Shaping a minibinder for a Listeriaceae UspA domain

The surface this binder covers is the edge of a beta sheet, lined with hydrophobic side chains and flanked by helices and loops. It belongs to a UspA domain-containing protein from Listeriaceae. All structures and binding outcomes here are computed, not measured.

Target sequence: MKLAVLLADDQLSTKILEKTIGLCQAFAEAPEITLIHVINARAIAEDVEVGADVEGNLAFDAEKLIAEKGAVLEKAGISYKTAILNGFPAKEVNRYAKEKALDMIIMGHHDLSLVQKVTIGSVANKVVQQAECPVLLIK

Starting 65-residue binder: MIIKVIVKKENLSFASPDDEESEYEFYFSLPDATKEEVVDYLIKRKIIKEGTKKEDIKSIEFLDN

The binder's second strand pairs with that edge through backbone hydrogen bonds to target Val135 and Leu137. Each step swaps residues in the best binder so far, the incumbent, and swaps carry forward only when they improve on it.

Problem: Are aspartate 19 to glutamate and leucine 63 to glutamine predicted to strengthen or weaken binding? The loop aspartate forms a salt bridge with target Lys19; the third-strand leucine grazes target Gln116.

Solution: Neither; predicted binding stays about the same. Glutamate keeps the charge and the bridge, while glutamine finds no lasting contact.

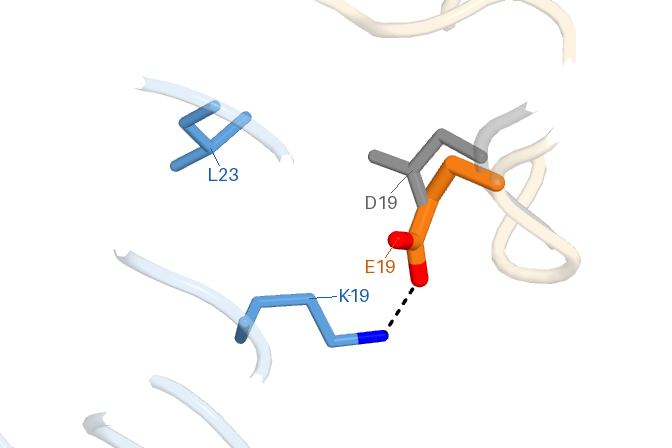
Aspartate 19 (gray) to glutamate (orange), with target Lys19 and Leu23 (blue). Throughout, dashed lines are the polar contacts of just the one model drawn; a bond that most other predictions lack is treated as absent in the text.

Problem: Would predicted binding suffer with isoleucine 2 to lysine and glutamate 21 to threonine? The first-strand isoleucine rests on target Val128 and Gln129; the loop glutamate pairs with target Lys19.

Solution: No, it is expected to hold steady. Lysine hydrogen-bonds to the target backbone at Val128, Gln129 and Ala131, and threonine to Lys19, perhaps an even trade.

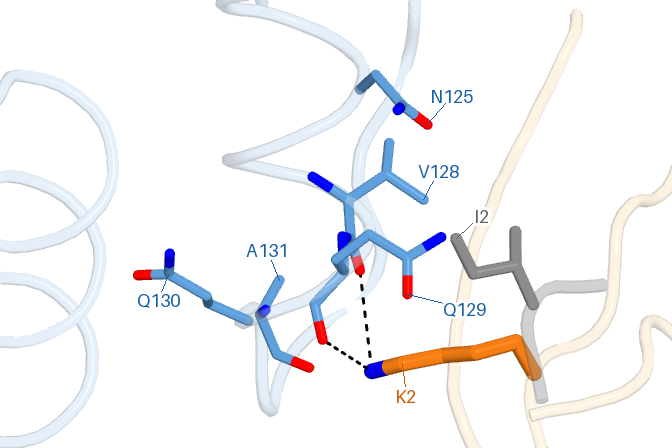
Isoleucine 2 to lysine, with target Val128, Gln129 and Ala131.

Problem: Is the design predicted to bind better with alanine 15 to tyrosine and serine 16 to threonine? Both loop residues skim target Ala26, the serine also Gly22.

Solution: No, modelled binding is about the same. Threonine and binder Phe14 settle against target Ala26, but the new ring finds little to touch.

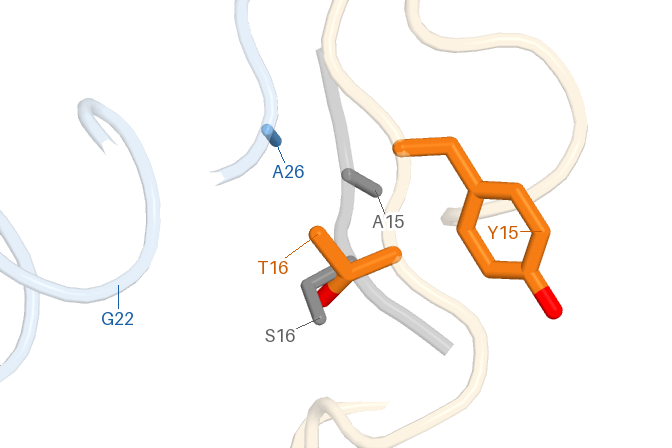
Alanine 15 to tyrosine and serine 16 to threonine, with target Gly22 and Ala26.

Problem: Is isoleucine 2 to valine, against target Val128 and Gln129, predicted to strengthen or weaken binding?

Solution: Neither; the prediction hardly moves. Valine reaches the same partners, so the extra carbon seems dispensable.

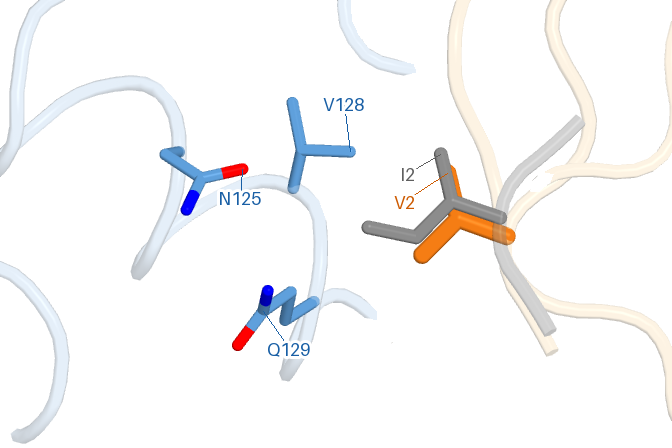
Isoleucine 2 to valine, with target Asn125, Val128 and Gln129.

Problem: Would modelled binding suffer with phenylalanine 28 to valine and serine 29 to asparagine, both in the second strand? The ring lies on target Pro134; the serine brushes target Val128 and Gln129.

Solution: No, predicted binding improves, giving a new incumbent. Valine still meets target Pro134, and asparagine hydrogen-bonds to target Gln129's backbone. That bond may help, though neither swap is tested alone.

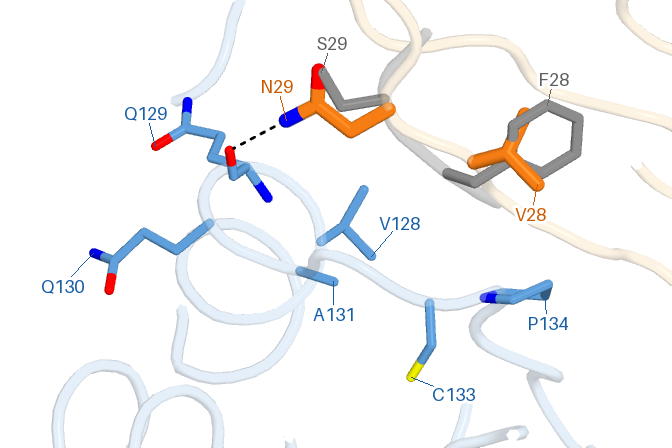
Phenylalanine 28 to valine and serine 29 to asparagine, with target Gln129 and Pro134.

Problem: Is the design expected to bind better with proline 17 to tyrosine and asparagine 65 to valine? Neither loop residue has a regular target partner.

Solution: No, computed binding is similar. Valine reaches target Leu114, but a contact at the chain's tip may be too mobile to matter.

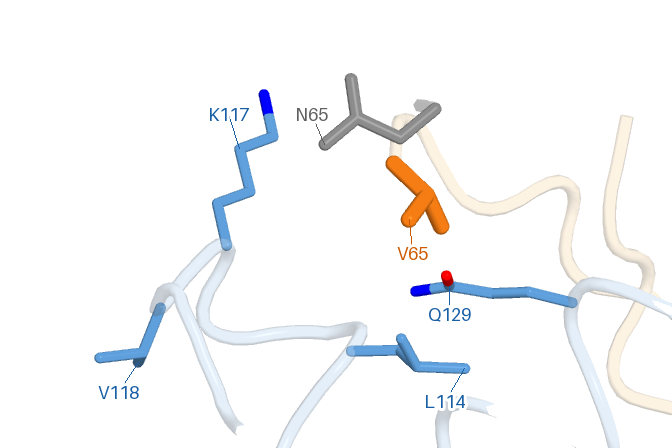
Asparagine 65 to valine, with target Leu114 and Val118.

Problem: Are isoleucine 2 to valine and serine 13 to alanine predicted to strengthen or weaken binding? The isoleucine touches target Val128 and Gln129; the loop serine grazes target Ala26.

Solution: Neither; predicted binding stays level. Valine keeps both partners, and alanine gives up only a marginal contact.

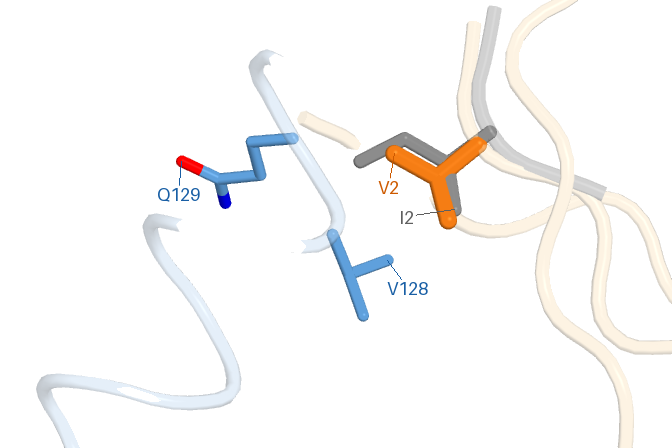
Isoleucine 2 to valine, with target Val128 and Gln129.

Problem: Would computed binding suffer with glutamate 20 to proline, in a loop, and leucine 63 to tyrosine? Neither residue consistently touches the target in the incumbent.

Solution: No, it is predicted to improve, and both swaps carry forward. Contacts don't explain why: neither newcomer holds the target, and binder Phe14 leaves target Met104. Proline might stiffen the loop.

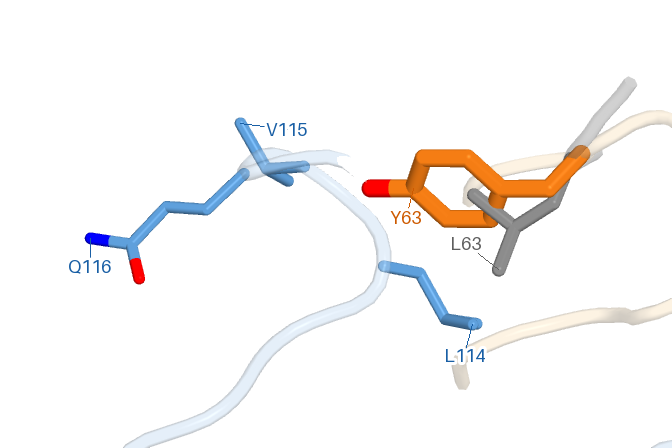
Leucine 63 to tyrosine, with target Leu114, Val115 and Gln116.

Problem: Is the design predicted to bind better with phenylalanine 26 to tryptophan and tyrosine 27 to phenylalanine? In the pairing strand, the first covers target Met104 and Leu136, the second Val128 and Leu137.

Solution: No, predicted binding is worse, although tryptophan adds target Pro134 and Val135, and phenylalanine adds Leu114. Either the extra bulk or the missing hydroxyl could be responsible.

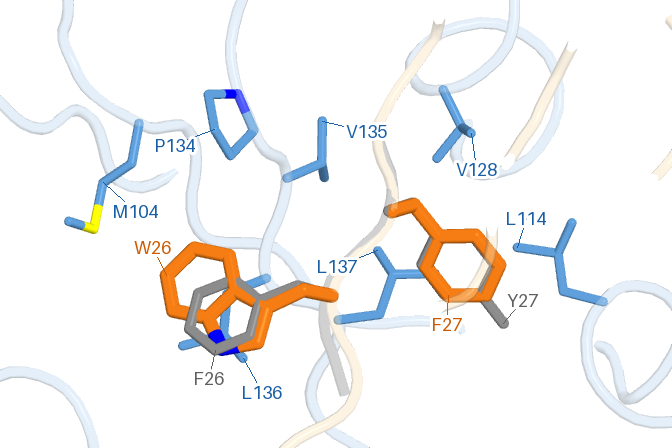
Phenylalanine 26 to tryptophan and tyrosine 27 to phenylalanine, with target Met104, Leu136 and Leu137.

Problem: Is aspartate 19 to alanine, at the salt bridge with target Lys19, predicted to strengthen or weaken binding?

Solution: It is predicted to strengthen it, and this becomes the incumbent. Alanine only skims target Leu23 and Ala26, but binder Phe14 and Ser16 gain backbone hydrogen bonds to target Ala28 and Ala26, respectively. Phe14 also reaches target Met1. Losing the charged tether may let the loop settle better.

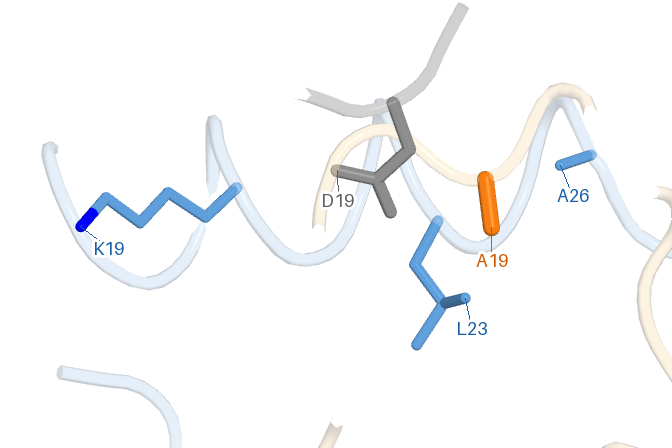
Aspartate 19 to alanine, with target Lys19, Leu23 and Ala26.

Problem: Would this incumbent's predicted binding suffer with isoleucine 2 to valine, beside target Val128 and Gln129?

Solution: No, it is expected to hold steady. Both contacts survive again.

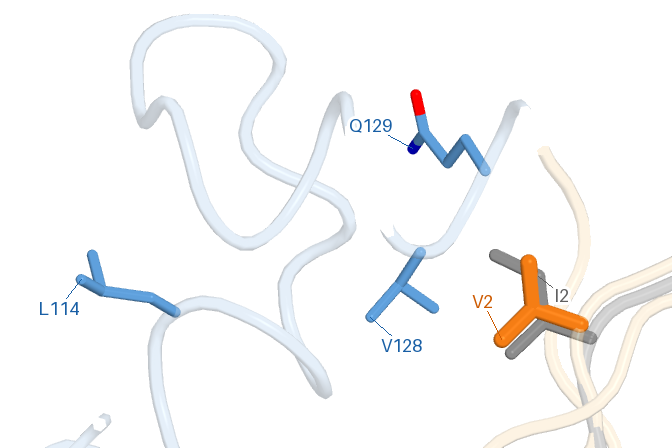
Isoleucine 2 to valine, with target Leu114, Val128 and Gln129.

Problem: Is the design expected to bind better with tyrosine 24 to isoleucine? This second-strand ring spans target Leu23 and Leu136.

Solution: No, predicted binding is far worse. Isoleucine reaches only Leu136. Binder Pro20 loses the hold it now has on target Gly22 and Leu23, and binder Glu25 loses its backbone bond to target Leu137. The tyrosine seems to brace both loop and strand.

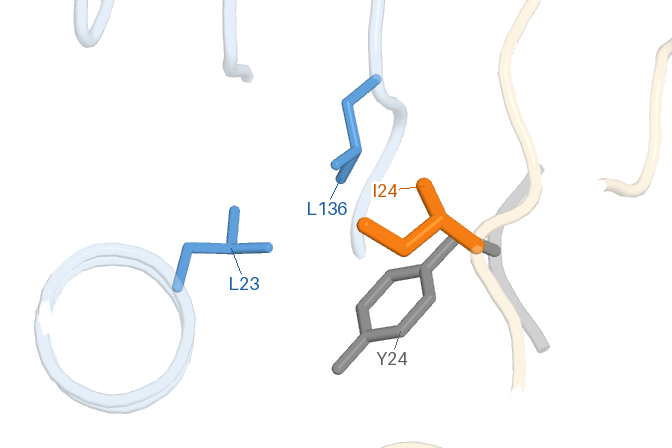
Tyrosine 24 to isoleucine, with target Leu23 and Leu136.

Problem: Is valine 28 to isoleucine, over target Pro134, predicted to strengthen or weaken binding?

Solution: Neither; predicted binding is much the same. Isoleucine covers the same proline, suggesting valine is already large enough.

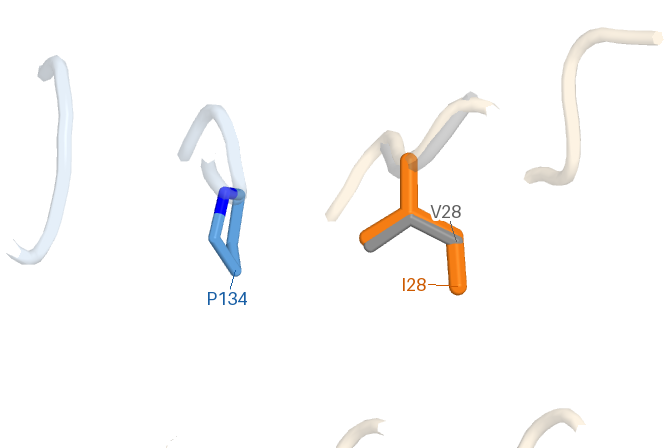
Valine 28 to isoleucine, with target Pro134.

Problem: Would modelled binding suffer with asparagine 29 to leucine and arginine 45 to tyrosine? They hydrogen-bond to the target backbone at Gln129 and Glu132, respectively; the helix arginine also lies against target Cys133 and Pro134.

Solution: Yes, predicted binding suffers badly. Leucine touches target Val128 and tyrosine Pro134, but both hydrogen bonds vanish. The binder shifts and its Ile2 comes loose, suggesting at least one of those bonds helps position it.

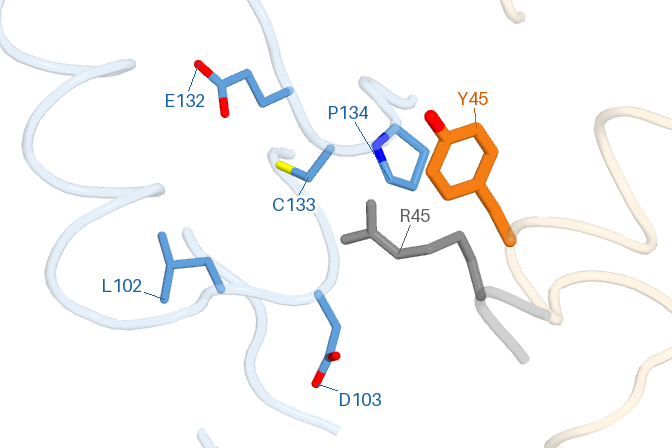
Arginine 45 to tyrosine, with target Glu132, Cys133 and Pro134.

Problem: Is the design predicted to bind better with proline 20 to glutamate and asparagine 29 to proline? The first rests on target Gly22 and Leu23; the second bonds to target Gln129.

Solution: No, modelled binding is worse. Glutamate pairs with target Lys19 and proline meets target Ala131 through Cys133, but the backbone bonds to target Gln129, Ala26 and Ala28 disappear, probably outweighing those gains.

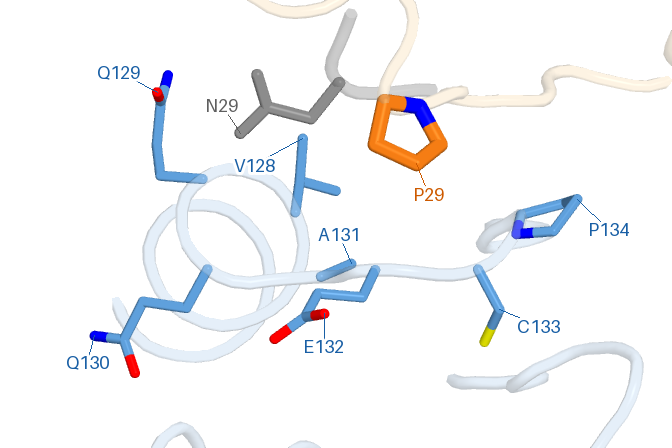
Asparagine 29 to proline, with target Gln129, Ala131, Glu132 and Cys133.

Problem: Is arginine 45 to leucine, at target Glu132, Cys133 and Pro134, predicted to strengthen or weaken binding?

Solution: Neither; predicted binding holds. Leucine keeps only Pro134, so the arginine's hydrogen bond appears optional.

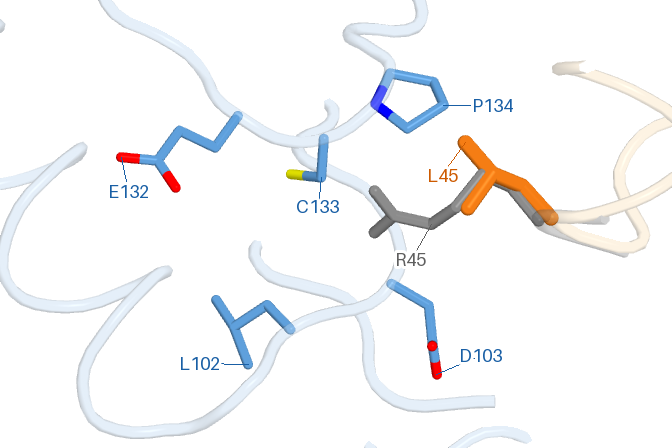
Arginine 45 to leucine, with target Glu132, Cys133 and Pro134.

Problem: Would computed binding suffer with proline 20 to lysine and tyrosine 41 to phenylalanine? The proline sits on target Gly22 and Leu23; the helix tyrosine brushes target Glu132 through Pro134.

Solution: Yes, it is predicted to suffer. Binder Phe41 and Leu42 settle on target Pro134, but lysine finds no stable partner. Losing proline's fit and rigidity is a plausible cause.

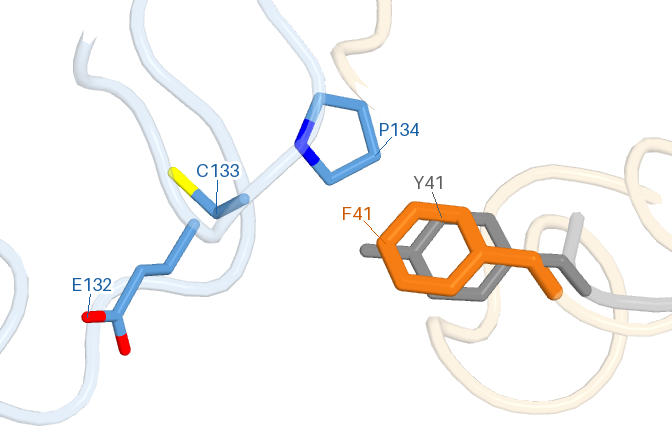
Tyrosine 41 to phenylalanine, with target Glu132, Cys133 and Pro134.

Problem: Is the design expected to bind better with tyrosine 24 to tryptophan and asparagine 29 to histidine? The tyrosine spans target Leu23 and Leu136; the asparagine bonds to target Gln129.

Solution: No, computed binding is far worse. Those contacts persist, though binder Pro20 slips off target Leu23. The larger side chains may fit poorly, but contacts hardly explain so large a drop.

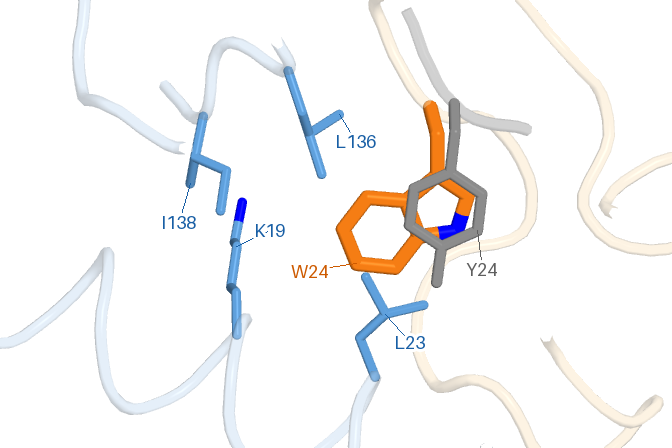
Tyrosine 24 to tryptophan, with target Leu23 and Leu136.

Problem: Are tyrosine 24 to valine and lysine 46 to methionine predicted to strengthen or weaken binding? The ring covers target Leu23 and Leu136; the loop lysine grazes target Met1.

Solution: They are predicted to weaken it greatly. Methionine still only grazes Met1, while valine misses Leu136 and the loop's backbone bonds to target Ala26 and Ala28 break. Valine is probably too short to replace the ring.

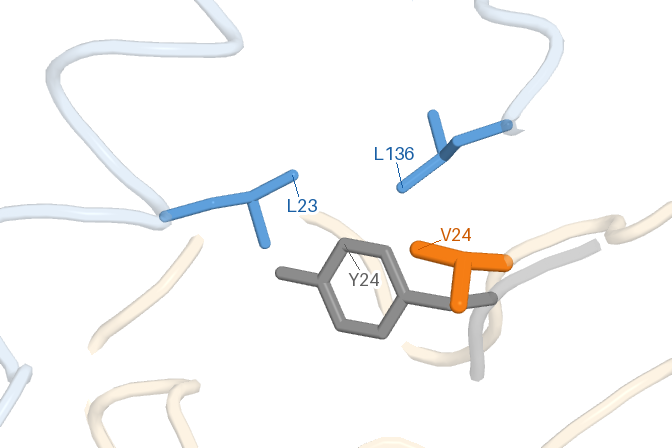
Tyrosine 24 to valine, with target Leu23 and Leu136.

The best design carries aspartate 19 to alanine, glutamate 20 to proline, phenylalanine 28 to valine, serine 29 to asparagine and leucine 63 to tyrosine. It is predicted to bind far better than the start, with a confidently modelled interface.

Final sequence: MIIKVIVKKENLSFASPDAPESEYEFYVNLPDATKEEVVDYLIKRKIIKEGTKKEDIKSIEFYDN

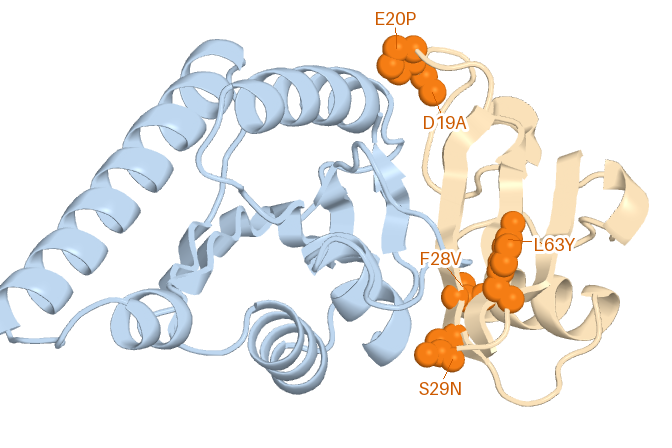
The final complex, with the target pale blue, the binder pale orange and changed side chains as orange spheres.

The predictions favor a binder strand whose Glu25 and Tyr27 pair with the backbone of target Leu137 and Val135, while its Tyr24, Phe26 and Tyr27 cover the hydrophobic surface. Tyrosine looks especially suited to position 24, spanning target Leu23 and Leu136. The predictions also favor a compact hydrogen-bonding asparagine at binder position 29, and a loop with small, uncharged Ala19 and rigid Pro20, where Phe14 and Ser16 bond to the target backbone. Modest hydrophobic side chains suffice at binder positions 2, 28 and 45.

The predictions argue most strongly against replacing binder Tyr24, whether with a smaller branched residue or a larger ring. On the evidence of paired swaps, they also discourage replacing binder Asn29, putting charge back at position 20, or combining Trp26 with Phe27.